# Shaping an antibody against Alba

The target is Alba, a DNA/RNA-binding protein from the TACK group of archaea. The site is a largely helical surface where greasy side chains lie beside polar and charged ones.

Target sequence: MSKANKKTEEENVAEQKEAAPSAPQKKSEPNVIYIGKKGVMAYVLSAVLQLSQSPFVVLKSRGRAISKAVDVSQVLINRFGDGKYFVKEVNLGTETLQAPDGTSRNVSTIDIVVSKKA

Starting antibody Fv: VH: QVQLVQSGPEVKKPGTSMKISCKASGFPFKIYALQWVRQARGQRLEWIGWIIPLVANANYAQKFQERVTITRDMSTSTAYMELSSLRSEDTAVYYCAAEVLGPPDGHYWGQGTLVTVSS VL: DIQMTQSPSSLSASVGDRVTITCRASQSIFSYLNWYQQKPGRAPKLLIYAASNLQSGVPSRFSGSGSGTDFTLTISSLQPEDFATYYCQQMGRTPLTFGQGTKLEIK

This is the structural model for those sequences.
Amino acid sequence: MSKANKKTEEENVAEQKEAAPSAPQKKSEPNVIYIGKKGVMAYVLSAVLQLSQSPFVVLKSRGRAISKAVDVSQVLINRFGDGKYFVKEVNLGTETLQAPDGTSRNVSTIDIVVSKKA
Amino acid sequence: QVQLVQSGPEVKKPGTSMKISCKASGFPFKIYALQWVRQARGQRLEWIGWIIPLVANANYAQKFQERVTITRDMSTSTAYMELSSLRSEDTAVYYCAAEVLGPPDGHYWGQGTLVTVSS
Amino acid sequence: DIQMTQSPSSLSASVGDRVTITCRASQSIFSYLNWYQQKPGRAPKLLIYAASNLQSGVPSRFSGSGSGTDFTLTISSLQPEDFATYYCQQMGRTPLTFGQGTKLEIK
């Protein structure tokens, strides 16, 4: 019984199902990509699209997804940027997340701003 | 399933141009990244360039920058590679290859197009 | 440009042998490396992507390892259909360059 594989598939399906009704609450955060369980290249494609329409994109992630957010930024710059993209800013932080049972935990966060060069 | 079907073989004279098509099917064309690669007889694979159909952004190896144009047509799900000012050393099999940038991940090759450049 | 060097350029082996082929990058490509098998007159076929991930439909006797600059393709028990030329391609930075190939001949 492979719980890791099953969990990864369920998280991908849950992410797809939840993207429609309950996840996004703020339309005032254009240019933001939240890094979750999808593959690196799917996020890179979203970032390429965003940069075709805007001067920057923000890659936001937390916890175990931080390493993936860094990978997305580097693949974006090195494979897709043709020397025209760069990391403008990296913001590190901590968020307190609350579980449904009322308990809370701290998780590390990262915001990576990738911009076009002038 | 992803399929890449390339246009047929071509025989060209030096100094002319050639244009190869690569029609993709199986997933929405916008989620591909398509590269063009060539191989002369007995030689290594050589990367020419690539395109992201969603944004029509193309990138070329320096060697080909002055002679190659990679384009696409979203309505037919087809990518094109045109090489101008042909020389005999451009004789090779030209491949398109696609990386699907979403689940399920995958990497697929066209059947190849032989281009022969001779007097 | 990142240069990719394969070793050996050719080798001969018997059915059942364990075979290793190496690929070295001139600078770090992290884990962004693909391995391909190519038989005469045919297009390359993806075996391994991102250094160690087996492509769907590829036999489990193929495996890949490495990160940074040094990468290895392993065939654990060579089969007659594995006679081919093998290429690595770095996927880390454009231009996405290939190694020169390793020709595997079956004794």

Numbering is sequential along each chain, and residues without a heavy-chain or light-chain label belong to Alba. All structures and outcomes come from computed assessments of the interface, with nothing measured in the lab. Each mutant is built on the current lead and takes its place only by outperforming it.

## The heavy-chain loops and light-chain position 32

What happens with heavy-chain V55I and N57K plus light-chain Y32F? The mutant outperforms the starting design in silico and becomes the current lead. Heavy-chain Ile55 keeps Val48 and Leu49 but leaves Ser52, and light-chain Phe32 trades Val75 for Asn78 and Arg79. As the antibody resettles, heavy-chain Tyr32 picks up Met41 and Leu45. That greasy contact may offset placing heavy-chain Lys57 near the like-charged Lys84.

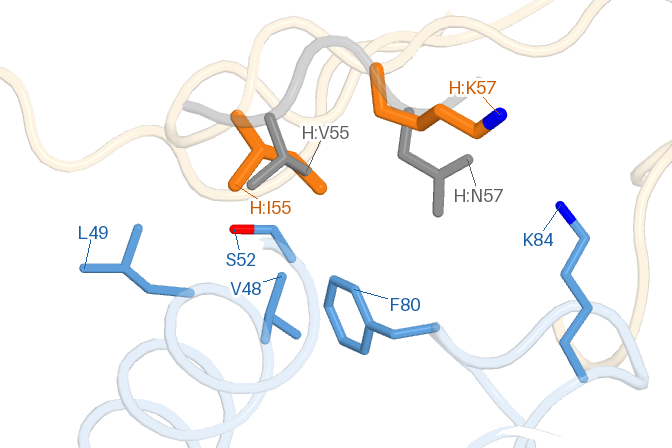
Heavy-chain V55I and N57K near Val48, Leu49, Ser52, Phe80 and Lys84, with old side chains gray, new ones orange and target residues blue. Only one of the repeated predictions is pictured each time, with dashes for its possible hydrogen bonds; a bond that most other predictions lack is treated as absent in the text.

How about heavy-chain Y32L with light-chain F30Y and R93W? This mutant underperforms badly in silico. Heavy-chain Leu32 still meets Met41, Leu45 and Phe80. Light-chain position 30 lets go of Asn78, while light-chain Trp93 hydrogen-bonds to it. These contacts do not explain so large a drop.

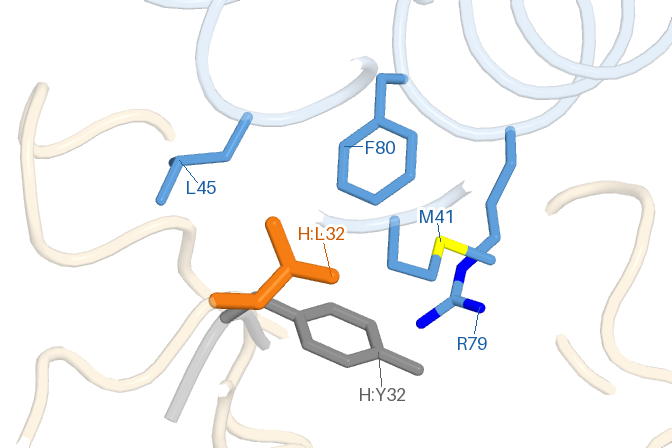
Heavy-chain Y32L beside Met41, Leu45, Arg79 and Phe80.

What do heavy-chain Y32D and P103N do? Together they underperform by a wide margin, and no reliable complex is predicted. Heavy-chain Pro103 had no lasting contact, whereas heavy-chain Tyr32 lay against Met41, Leu45 and Phe80. Burying a charge there is plausibly costly, though losing the proline could also alter its loop.

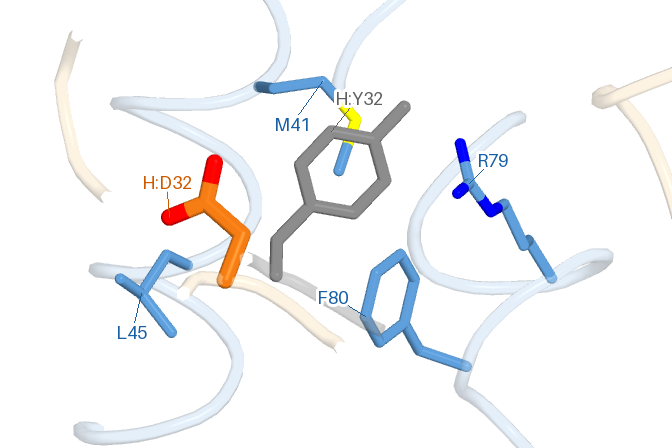
Heavy-chain Y32D with Met41, Leu45, Arg79 and Phe80.

Where do heavy-chain P103S and P104Y with light-chain F32L lead? The combination underperforms the current lead. Neither heavy-chain position engages Alba consistently, before or after. Light-chain Leu32 touches Val75 instead of Asn78 and Arg79, and the repositioned heavy-chain Tyr32 loses Met41 and Leu45.

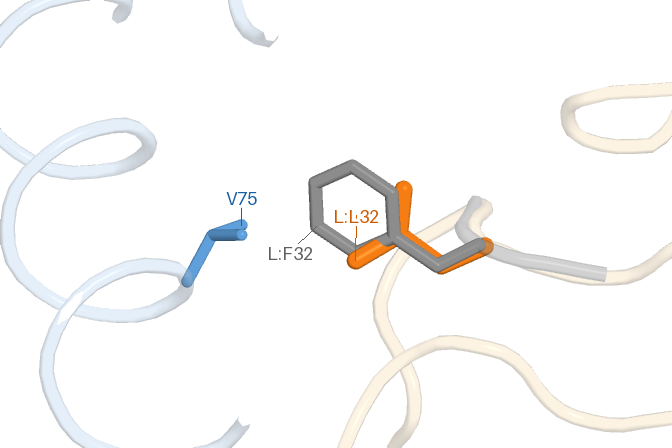
Light-chain F32L near Val75, with the old binder overlaid on the new pose.

## Around Arg79 and Asp82

What comes of heavy-chain P28T and light-chain T94N? The pair outperforms the current lead in silico and is kept. Heavy-chain position 28 stays clear of the target. Light-chain Thr94 had hydrogen-bonded to Asp82, while light-chain Asn94 rests on Arg79 and bonds to the backbones of both Asn78 and Arg79. An amide suits exposed backbone, so this anchoring is the likelier source of the gain.

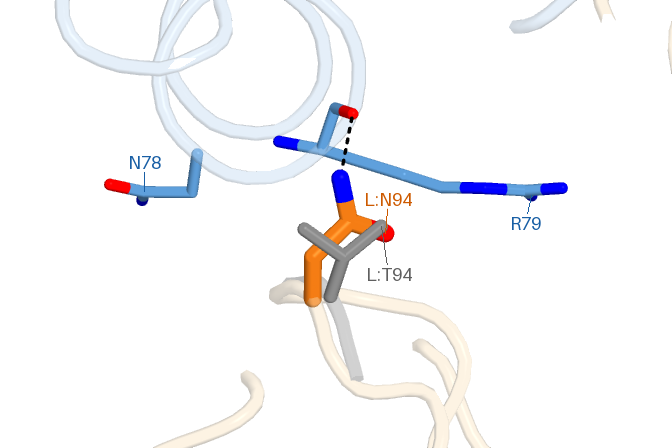
Light-chain T94N at Asn78 and Arg79, with the old binder overlaid on the new pose.

How do heavy-chain A33L and K57R fare? They underperform. Heavy-chain Leu33 reaches Phe80, and heavy-chain Arg57 turns a simple contact with Asp82 into a salt bridge, adding hydrogen bonds to Tyr85 and the Phe80 backbone. However, the antibody shifts and heavy-chain Trp50 leaves Arg79. Attractive new bonds do not guarantee a better overall fit.

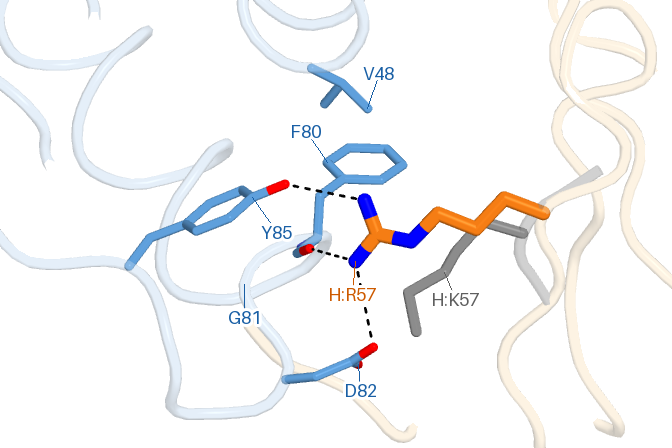
Heavy-chain K57R among Val48, Phe80, Asp82 and Tyr85, with the old binder overlaid on the new pose.

## The light chain along the Asp71 to Arg79 helix

What is the effect of light-chain F30L and F32N? The mutant underperforms in silico. Light-chain Leu30 keeps Gln74 and adds Asp71. Light-chain Phe32 had covered Asp71 and Val75, but the small, polar asparagine only grazes Val40 and Val75, which suggests a gap left by the ring.

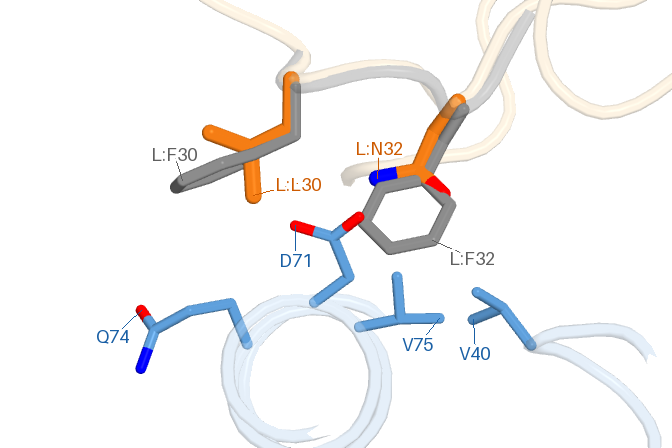
Light-chain F32N and F30L near Val40, Asp71, Gln74 and Val75, with the old binder overlaid on the new pose.

What about heavy-chain W50P with light-chain R93I and L96H? This set underperforms severely, and the model cannot place the antibody with confidence. Heavy-chain Trp50 had lain against Arg79 and Phe80, light-chain Arg93 had bonded to Asn78, and light-chain Leu96 had touched Arg79. All three supports change at once, so none can be singled out.

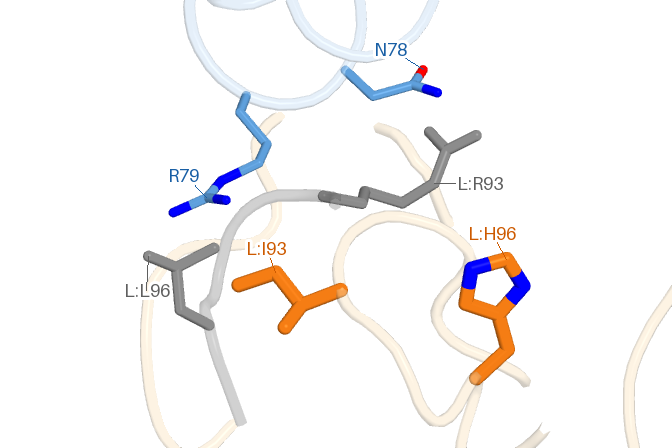
Light-chain R93I and L96H beside Asn78 and Arg79.

How does the light-chain trio F30N, F32Y and G92F compare? It underperforms the current lead. Light-chain Tyr32 gains a hydrogen bond to Asp71 and light-chain Phe92 meets Asn78, but light-chain Asn30 gives up Gln74. The antibody also tilts, parting heavy-chain Tyr32 from Met41 and Leu45, which may outweigh the gains.

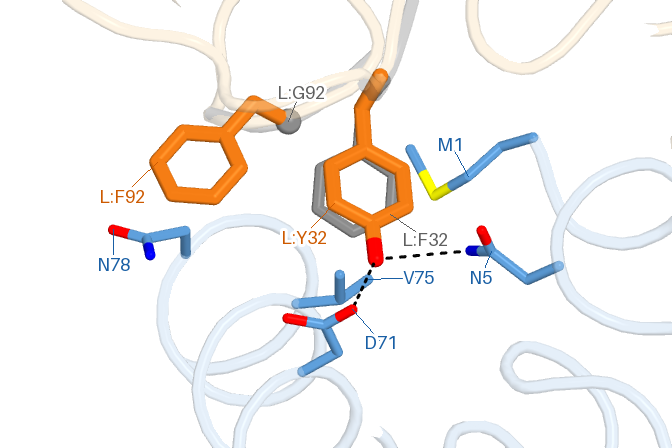
Light-chain F32Y and G92F near Asp71, Val75 and Asn78, with the old binder overlaid on the new pose.

What follows from light-chain F32I and N94Y? These replacements underperform in silico. Light-chain Ile32 keeps Val75 and swaps Asp71 for Val40. Light-chain Tyr94 retains the backbone bond with Asn78 but loses the one to Arg79, consistent with the asparagine side chain having a specific job.

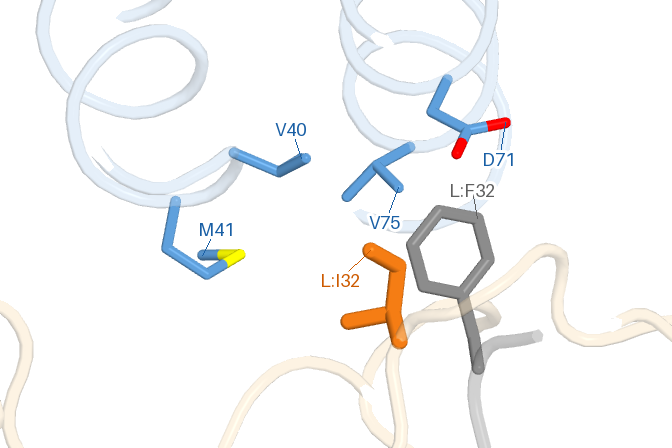
Light-chain F32I among Val40, Met41, Asp71 and Val75.

And light-chain R93K, N94S and L96P? The mutant underperforms heavily. Light-chain Lys93 touches Asn78 without the former hydrogen bond, light-chain Ser94 misses the Arg79 backbone, and light-chain Pro96 withdraws from Arg79. Heavy-chain Glu99 also loses its salt bridge to that arginine. Loosening the grip on Arg79 from several sides probably explains the drop.

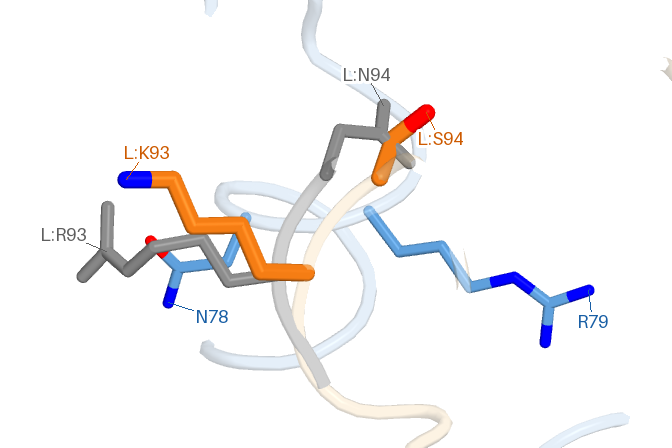
Light-chain N94S and R93K at Asn78 and Arg79.

What do light-chain F30L and G92L bring? This pair outperforms the current lead in silico and replaces it. Light-chain Leu30 holds Gln74 as the phenylalanine did. Light-chain Gly92 had only skimmed the helix, whereas leucine settles against Gln74, Val75 and Asn78. It appears to fill vacant space without moving the antibody.

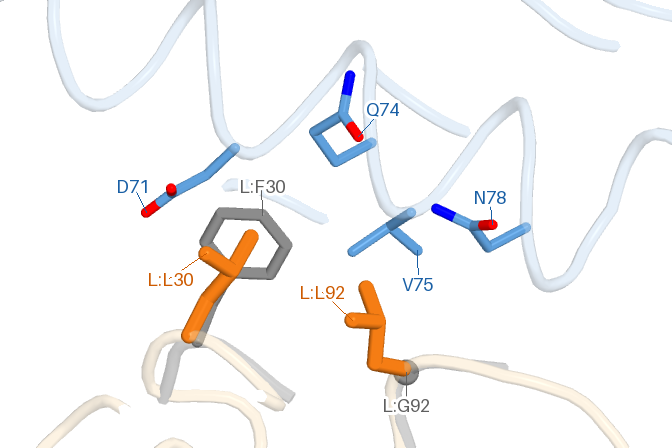
Light-chain G92L and F30L along Asp71, Gln74, Val75 and Asn78.

## The Leu45 and Phe80 patch and its surroundings

What results from heavy-chain A33V and L101M with light-chain R93Y? The mutant outperforms in silico and becomes the current lead. Heavy-chain Ala33 had merely brushed Arg79, while valine reaches Leu45 and Phe80. Heavy-chain Met101 adds Leu45 to its predecessor's contacts with Met41 and Ala42, and heavy-chain Lys57 now forms a salt bridge with Asp82. Light-chain Tyr93 stays on Asn78 without the hydrogen bond. Fuller coverage of the greasy patch is a plausible reason for the gain.

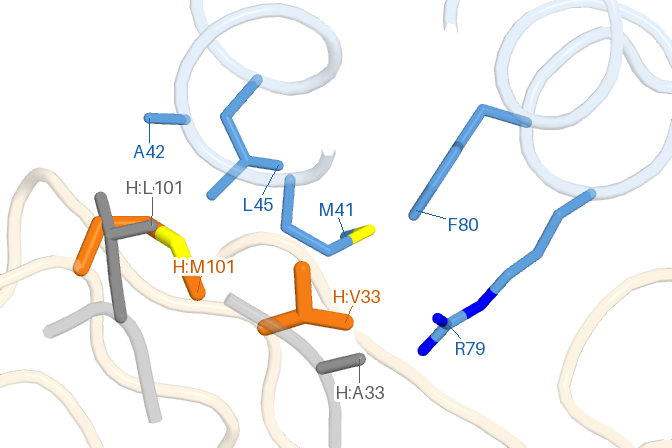
Heavy-chain L101M and A33V against Met41, Ala42, Leu45, Arg79 and Phe80.

What happens with heavy-chain L54H and light-chain L30I? The mutant performs about level with the current lead, which stays. Heavy-chain His54 still touches Leu49 and light-chain Ile30 still touches Gln74, so both positions seem to allow some variety.

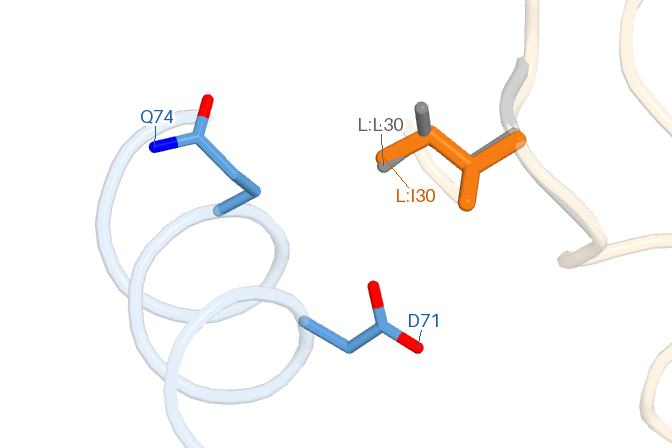
Light-chain L30I beside Asp71 and Gln74.

How do heavy-chain V33I and K57W turn out? They underperform in silico. Heavy-chain Ile33 keeps Phe80 but loses Leu45. Heavy-chain Trp57 leans on Val48, giving up the lysine's salt bridge to Asp82 and its bond to the Phe80 backbone. Heavy-chain Asn59 loses its bond to Asp82 too, so that charge probably lacks good partners.

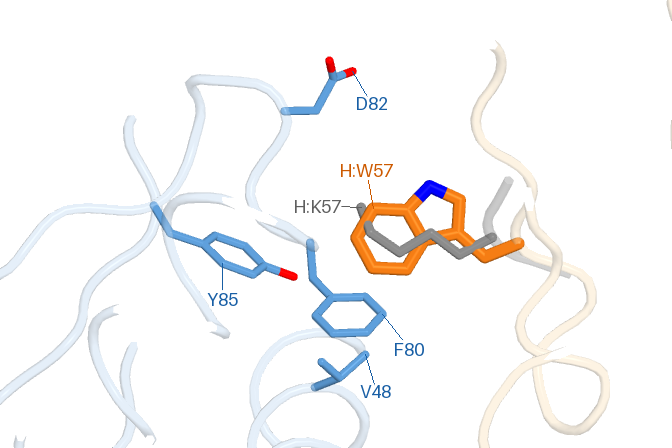
Heavy-chain K57W with Val48, Phe80, Asp82 and Tyr85.

What about heavy-chain V33L with light-chain Y93R and N94T? This mutant underperforms sharply. Heavy-chain Leu33 loses Leu45 and only brushes Phe80, and the displaced heavy-chain Lys57 loses both its bonds. Light-chain Arg93 regains a hydrogen bond to Asn78, but light-chain Thr94 scarcely reaches Arg79. Both leucine mutants at heavy-chain position 33 move the antibody, hinting at limited room.

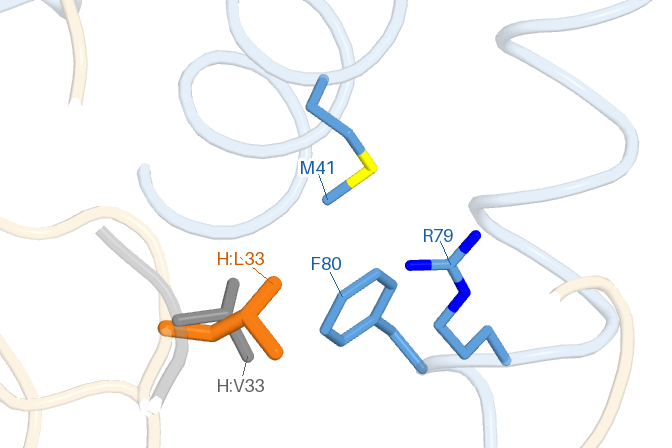
Heavy-chain V33L near Met41, Arg79 and Phe80, with the old binder overlaid on the new pose.

What is the effect of heavy-chain L34M and D105P with light-chain M91L? The result is roughly a tie, and the replacements are not kept. Neither heavy-chain position engages Alba consistently, and light-chain position 91 only skims Arg79 with either side chain.

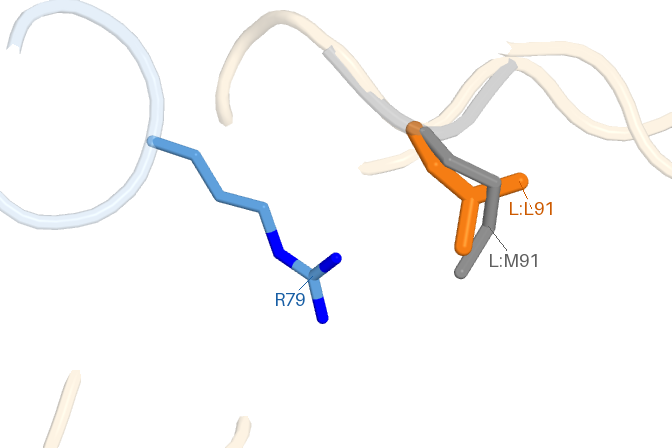
Light-chain M91L near Arg79, with the old binder overlaid on the new pose.

## The interface as a whole

The best design carries heavy-chain P28T, A33V, V55I, N57K and L101M, and light-chain F30L, Y32F, G92L, R93Y and T94N. It far outperforms the starting antibody in silico, with a confidently predicted interface.

Its sequence: VH: QVQLVQSGPEVKKPGTSMKISCKASGFTFKIYVLQWVRQARGQRLEWIGWIIPLIAKANYAQKFQERVTITRDMSTSTAYMELSSLRSEDTAVYYCAAEVMGPPDGHYWGQGTLVTVSS VL: DIQMTQSPSSLSASVGDRVTITCRASQSILSFLNWYQQKPGRAPKLLIYAASNLQSGVPSRFSGSGSGTDFTLTISSLQPEDFATYYCQQMLYNPLTFGQGTKLEIK

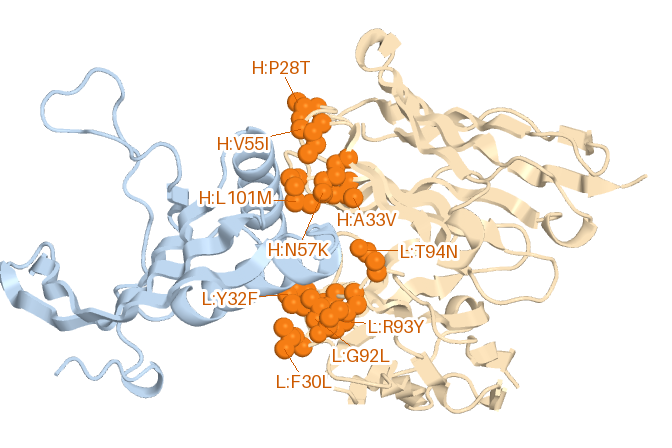
The final complex, with Alba pale blue, the antibody pale orange and side chains that differ from the start as orange spheres.

Because the replacements came in groups, preferences at single positions are inferences. Over Alba's patch of Met41, Ala42, Leu45, Val48 and Phe80, the predictions favor well-fitted hydrophobic side chains: heavy-chain Val33, Trp50, Ile52 and Met101. Along the neighboring helix, they favor light-chain Phe32 and Leu92 over Val75, with light-chain Leu30 at Gln74 and light-chain Tyr93 at Asn78.

The polar anchors are Arg79 and Asp82. For Arg79, the predictions favor an acid at heavy-chain position 99, asparagine at light-chain position 94 to bond its backbone, and light-chain Leu96 alongside. For Asp82, they favor heavy-chain Lys57 and Asn59.

They argue against anything larger than valine at heavy-chain position 33, replacing heavy-chain Tyr32 or light-chain Phe32, and prolines in place of the side chains that hold Arg79 and Phe80.